Designing a helical minibinder against an AAA family ATPase

The target, an AAA family ATPase from the Terrabacteria group, possibly a single domain of it: MGIINAINRKALINKFLFQGPPGTGKTESAKQIARILNRDLFIIDSNNIIDSHLGQTGKNISELFAAINNISLPEKVIICFDEIDALALERVDQKDVREMGRVTTSILKALDNLNENIILIATTNLFKHFDRALSRRFDLVLNFNRYQRQDLIDISEIILNINS

The starting binder, 91 residues long: SIYEKILEELDRLEIELTEDPNPDLEEIMERVKKLIEFLPDSENKEAIKEMMEEAEETDDIEEKVDDLEVILLVLIYQFSKLIEEEEEENQ

This is the structural model for those sequences.
């Protein structure tokens, strides 16, 4: 059933998660993929979204993705969401689990409602179990080892085959 | 450790909730409530219990699933931190 639905939706593989330690070239790979695919790249830095006012980080996420979903040529866009796990977990004010919950809700809703023609690449450095649970929201998960250039080639080939 | 076993059960619950086309929400909620009790007593534990009560009171099935997914992710994070603290104490 899942494979048949993907075929009917023209194989909607548009959400990619890049996992690995810092310094493994995850964000640079997203830049190179945008060049190869001739798409406009928008990099979202999680630190610029985080806000200490109660509820504001979740609102910022919702407003940002509403703007992204209104882009006039979504098939020409790649969104790189840098360190998406930091946004949900460690760099949000953790005094209140309810704030963590609100931010998590906003992230999950944003991923579920993303325009299918937009390619999203998210990067993560976080805990193995949490990254595993989060990864189920993505169509493809790629593991980056330190100094991996082969992953860029492999990702580009996967994306080019989808577009051919 | 006990926390690692709890994380394994939380992983199974998250898969059951999101990948089963017809999840048994009542059964999932009862299992989640039992796992919450393994958290050390804290303001965060009480907040999670309140989130769970709110999810139980939600009539909309899709909202209930969304609420449970968030609770599961919050719990996975909390128990992951407890494992991290346990490993530091064994130093």
């Amino acid at each position: 059933m899942g494979i048949i639905n993907a075929i009917n939706r023209k194989a909607l593989i548009n959400k990619f998660l890049f996992q690995g330690p810092p310094g493994t070239g995850k964000t640079e790979s997203a830049k190179q993929i945008a060049r190869i695919l001739n798409r406009d790249l928008f990099i979202i830095d999680s630190n610029n979204i985080i806000d200490s006012h109660l509820g504001q980080t979740g609102k910022n996420i919702s407003e940002l993705f509403a703007a992204i979903n209104n882009i006039s040529l979504p098939e020409k866009v790649i969104i790189c969401f840098d360190e998406i796990d930091a946004l949900a977990l460690e760099r949000v004010d953790q005094k209140d689990v309810r704030e963590m919950g609100r931010v998590t809700t906003s992230i999950l809703k944003a991923l579920d409602n993303l325009n299918e023609n937009i390619i999203l690449i998210a990067t993560t450095n976080l805990f193995k179990h949490f990254d595993r649970a989060l990864s189920r929201r993505f169509d493809l998960v790629l593991n980056f080892n330190r100094y991996q250039r082969q992953d860029l080639i492999d990702i580009s080939e996967i994306i080019l085959n989808i577009n051919s | 450790s006990i926390y690692e076993k709890i994380l394994e059960e939380l992983d199974r619950l998250e898969i059951e909730l999101t990948e089963d086309p017809n999840p048994d929400l009542e059964e999932i909620m009862e299992r989640v409530k039992k796992l919450i009790e393994f958290l050390p007593d804290s303001e965060n534990k009480e907040a999670i219990k309140e989130m769970m009560e709110e999810a139980e009171e939600t009539d909309d099935i899709e909202e209930k699933v969304d609420d449970l997914e968030v609770i599961l992710l919050v719990l996975i994070y909390q128990f992951s931190k407890l494992i991290e603290e346990e490993e530091e104490e064994n130093q």

The site is mostly helical. Binder helix 4 lies along target L89, M100, G101, T104, T105, L108 and F130. On one flank, binder helix 1 meets target H129, R132, A133 and R136; on the other, helix 3 meets target V97 and R98. The structures are models, and all effects on binding are computed estimates that no experiment has checked. Every edit is to the binder.

1. E14V/A47V/E54R/I76L is predicted to impair binding severely relative to the start, and has no reliable bound model. Binder E14 and E54 originally form salt bridges with target R136 and R98. Both acids go, and R54 would set like charge against R98, a plausible cause that the other edits leave unproven.

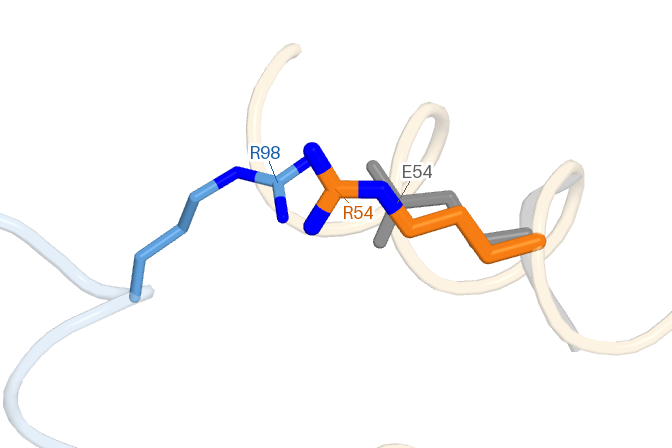
E54R near target R98, laid onto the earlier pose, with the old side chain gray, the new one orange and target residues blue. Here and below, any dashes link polar atoms that lie close in one sampled model; the text follows the consensus of the predictions, so the two can differ.

2. I15L/E69A/V70R/V74Q is strongly disfavored by the calculation, which cannot place the binder with confidence. Binder V70 and V74 normally rest against target G101, T105 and M100, where long polar side chains probably fit poorly. E69A also removes a salt bridge to target R137.

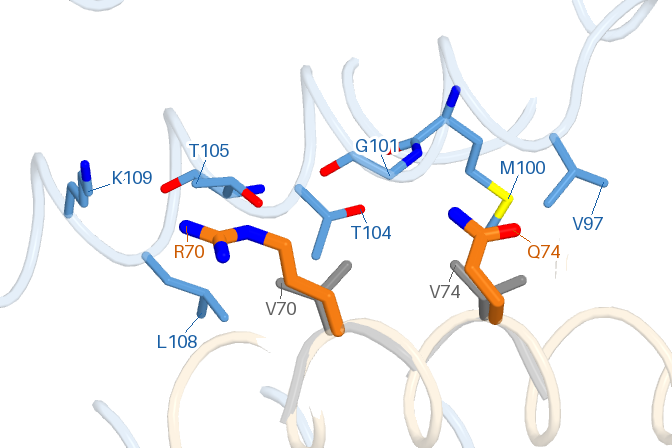
V70R/V74Q laid onto the earlier pose, with target M100, G101 and T105.

3. L7I/A47M/I48Y/Y77F is predicted to impair binding. Binder I7 keeps target H129, and M47 and Y48 both meet target V97. Without its hydroxyl, binder residue 77 keeps target L89 but trades M100 and F127 for A88 and F130. This rearrangement does not clearly explain the decline.

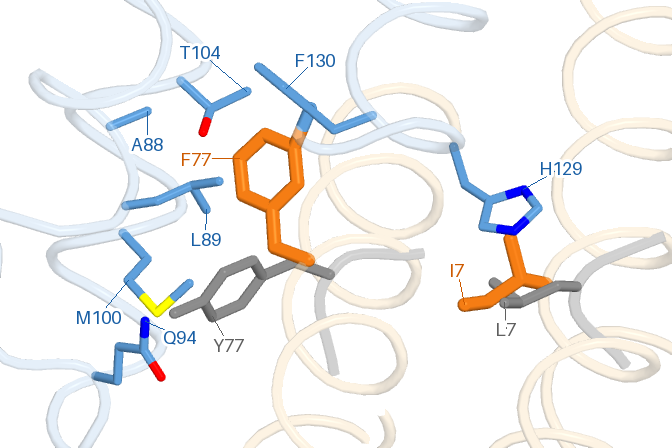
Y77F/L7I with target A88, L89, M100, H129 and F130.

4. The calculation heavily disfavors I48T/E54K/Y77F/K81A and finds no dependable pose. Again a positive charge replaces the acid paired with target R98. The binder side chains covering target V97 and F127 also shrink, so the losses may add up.

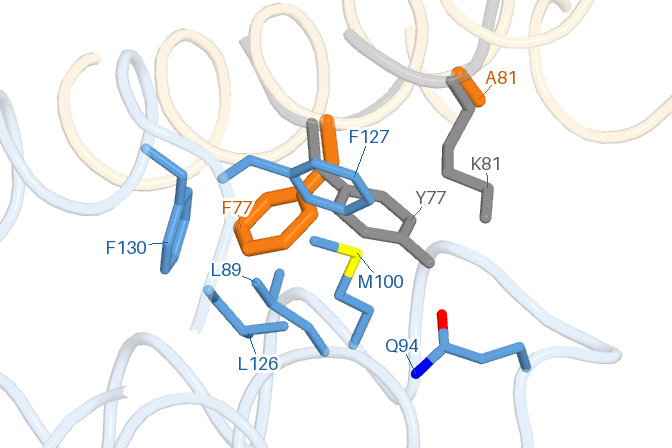
Y77F/K81A laid onto the earlier pose, with target L89, M100 and F127.

5. D11Y/I48V/I76F/Y77M is predicted to impair binding greatly, leaving the binder's position uncertain. D11Y gives up a salt bridge to target R132, while I76F puts a ring where isoleucine fits against target H129 and F130. No single edit can be blamed.

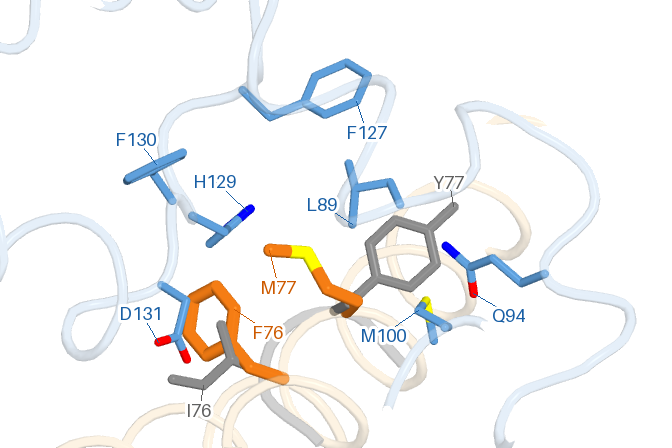
Y77M/I76F with target L89, M100, H129 and F130.

6. D66L is predicted to improve binding over the start. The aspartate on helix 4 has no lasting partner, whereas leucine reaches target T105, L108 and K109, and binder Y77 gains a hydrogen bond to target Q94. Leucine probably extends the nonpolar face over L108 and the aliphatic stem of K109. This becomes the best design so far.

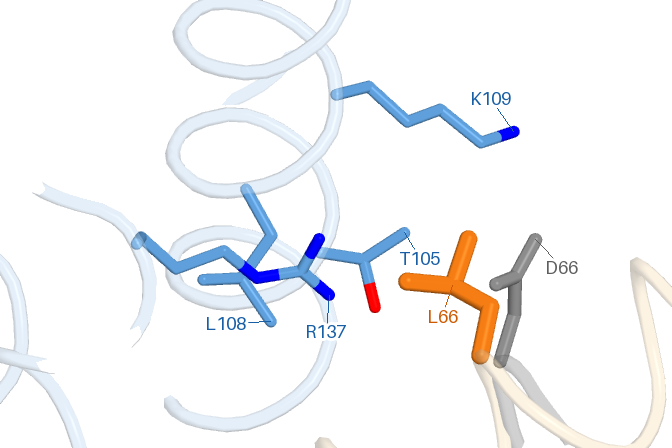
D66L with target T105, L108 and K109.

7. E19D/N44D is favored by the calculation over design 6, and both edits are kept. Binder E19 only grazes target R136, but the shorter aspartate forms a salt bridge with it, suggesting better placement of the same charge. Binder D44 stays against target V97, while binder Y77 loses its bond to target Q94 and gains contact with V92. The edits share the credit.

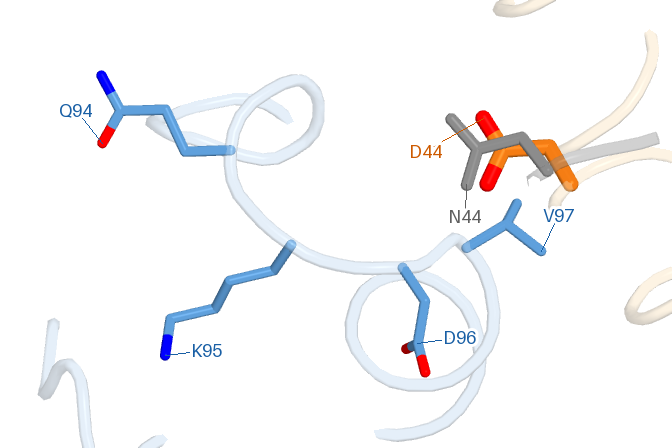
N44D with target K95, D96 and V97.

8. Against design 7, E54K/E63Q/V74N/I76D is strongly disfavored, and no trustworthy complex emerges. Binder V74 covers target V97 and M100, and binder I76 leans on target H129; polar replacements would likely be costly to bury there. The charge facing target R98 is also reversed.

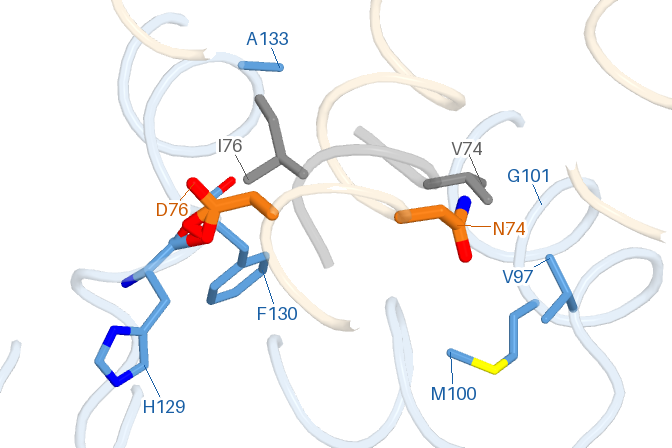
I76D/V74N with target V97, M100, H129 and F130.

9. L7K/E14Y/I15W/E84W is predicted to impair binding substantially. Binder Y14 spreads over target R132, A133 and R136 but forfeits the salt bridge, and W15 shifts from R136 to R132. Binder K7 and D11 lose target H129, although binder S80 picks it up, and E84W abolishes a salt bridge to target K128. Helix 1 appears to settle less favorably.

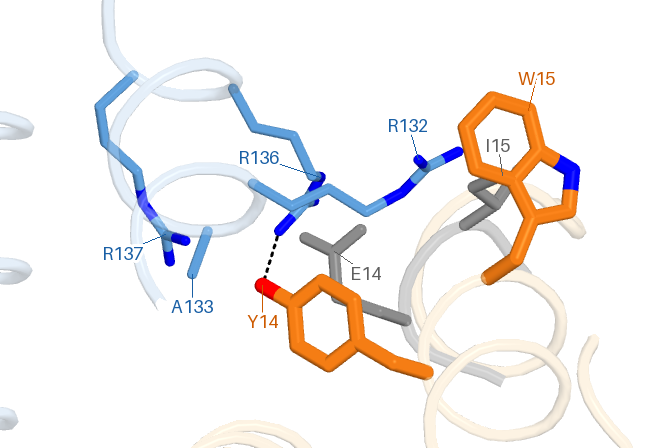
E14Y/I15W with target R132, A133 and R136.

10. V70M alone is sharply disfavored by the calculation. Valine nestles against target G101, T104 and T105; methionine keeps G101 but leaves the threonines for R102. Contacts with target H129, A133 and R98 are lost on the flanking binder helices. Glycine lets a partner helix approach closely, and I infer that a long side chain spoils that fit.

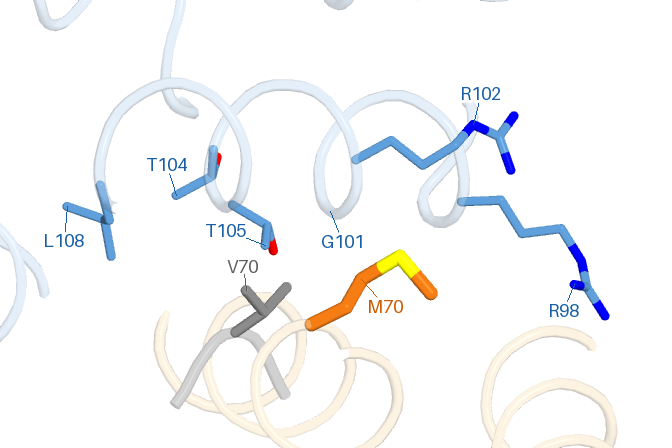
V70M with target G101, R102, T104 and T105.

11. E14Y/E50D/E69Q/I71V is predicted to improve binding over design 7 and becomes the best design so far. Binder Y14 lies against target A133 and R136, and Q69 hydrogen-bonds to target R137 in place of a salt bridge. Binder D50 largely lets go of target R98, and V71 makes no steady contact. These salt bridges are evidently dispensable here, and design 9 probably suffered from edits other than E14Y, though neither design isolates it.

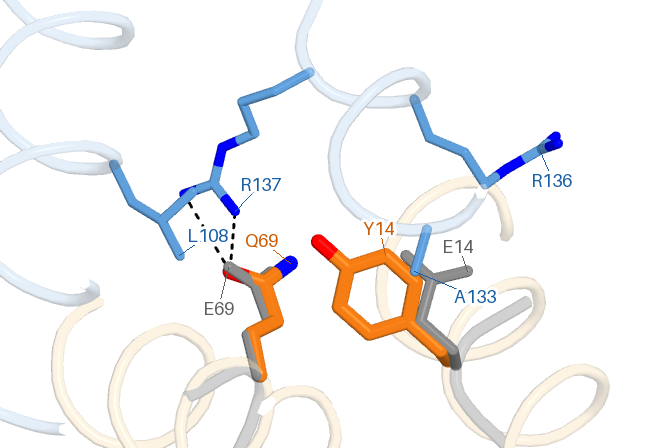
E14Y/E69Q with target A133, R136 and R137.

12. The calculation favors P23V/V74I/Y77A/Q78F over design 11, and the whole set carries forward. Alanine at binder 77 nearly withdraws from target L89, M100 and F130. Meanwhile binder F78 covers target V92 and V97, I74 adds V97 to its M100 contact, and K81 gains V92 and a salt bridge to target D93. Removing the tyrosine may let its neighbors close in. Binder V23, in a loop, has no steady target partner.

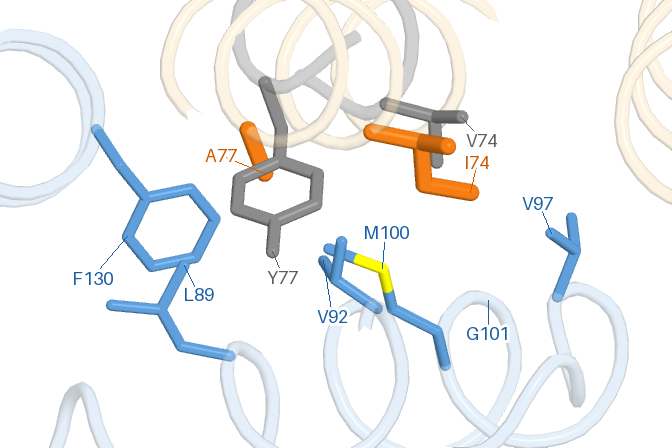
Y77A/V74I with target L89, V92, V97, M100 and F130.

13. Relative to design 12, D44N/D50K/L66V/A77L is predicted to impair binding markedly. Binder L77 fills space against target V92, M100 and F130, but binder F78 and K81 lose V92 and the D93 salt bridge disappears, as though leucine props them away. Binder V66 also falls short of target L108, and N44 loses target K95.

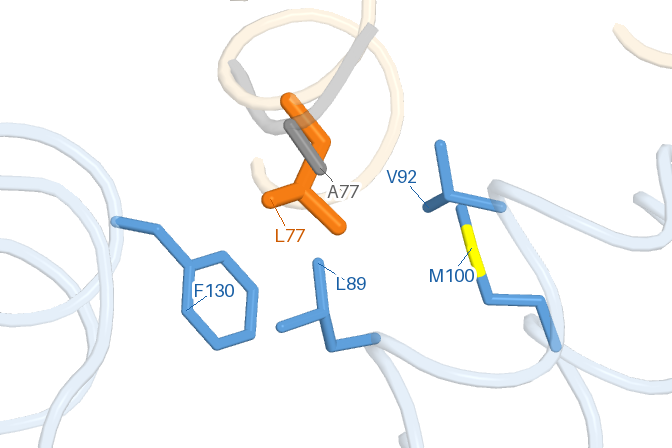
A77L with target L89, V92, M100 and F130.

14. D19E/L73V/F78Y/K81A is heavily disfavored by the calculation. Binder V73 keeps target T104 and F130 but no longer reaches L108 or A133, and Y78 merely brushes target V97. The salt bridges from binder 19 and 81 to target R136 and D93 vanish. A new one between binder D50 and target R98 apparently cannot compensate.

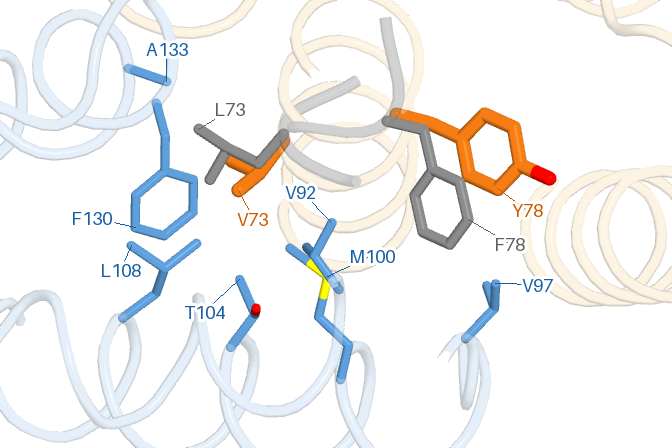
L73V/F78Y with target V92, V97, T104, L108, F130 and A133.

15. M51L/L73F/I76Y/K81S is predicted to impair binding by a wide margin. Binder F73 gains target A88 but loses L108 and F130, suggesting that a ring fits this spot less well than leucine. Binder Y76 retains target H129 and F130, L51 moves from target R98 to V97, and the salt bridges to target D93 and K128 are gone.

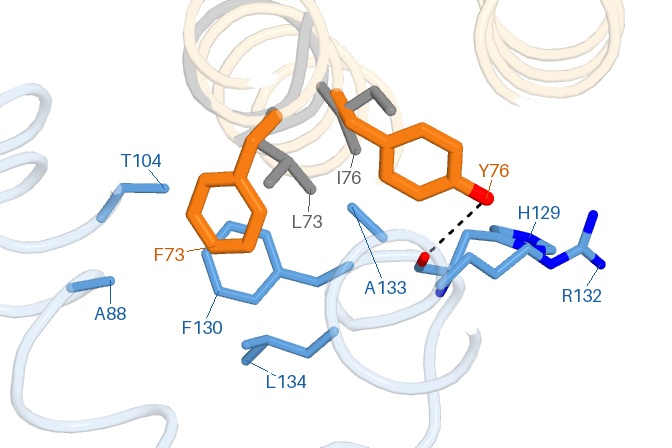
L73F/I76Y with target A88, T104, H129, F130 and A133.

16. The calculation strongly disfavors D11E/L73W/A77E/F78Y and yields no convincing bound arrangement. Tryptophan may be too large for the space binder L73 occupies, and binder E77 would bring a charge among target L89, V92, M100 and F130.

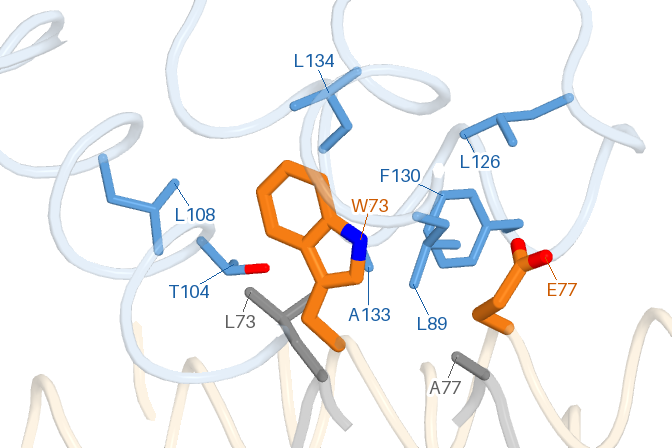
L73W/A77E with target L89, T104, L108 and F130.

Design 12 is the best overall, with a confidently modeled interface and far better predicted binding than the start. It carries E14Y/E19D/P23V/N44D/E50D/D66L/E69Q/I71V/V74I/Y77A/Q78F.

Its sequence: SIYEKILEELDRLYIELTDDPNVDLEEIMERVKKLIEFLPDSEDKEAIKDMMEEAEETDDIEEKVLDLQVVLLILIAFFSKLIEEEEEENQ

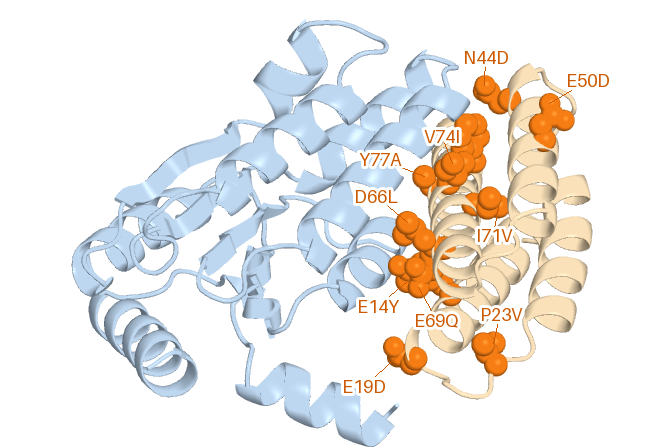
The final complex, with the target pale blue, the binder pale orange and side chains that differ from the start as orange spheres.

The predictions favor a closely fitted nonpolar face on binder helix 4: leucine at 66 against target L108 and K109, compact valine at 70 over G101, and leucine at 73 among T104, L108, F130 and A133. They also favor binder I74 and F78 over target V92, V97 and M100, paired with a small residue at 77, and I76 against target H129 and F130.

Around that face, the favored design places binder D19 and Y14 at target R136, E54 at R98, Q69 at R137, K81 at D93 and E84 at K128. The calculations argue against long side chains at binder 70, smaller or aromatic ones at 73, polar ones at 74 or 76, and positive charge at 54. Only D66L and V70M are tested alone, so the other preferences are inferred from combined edits.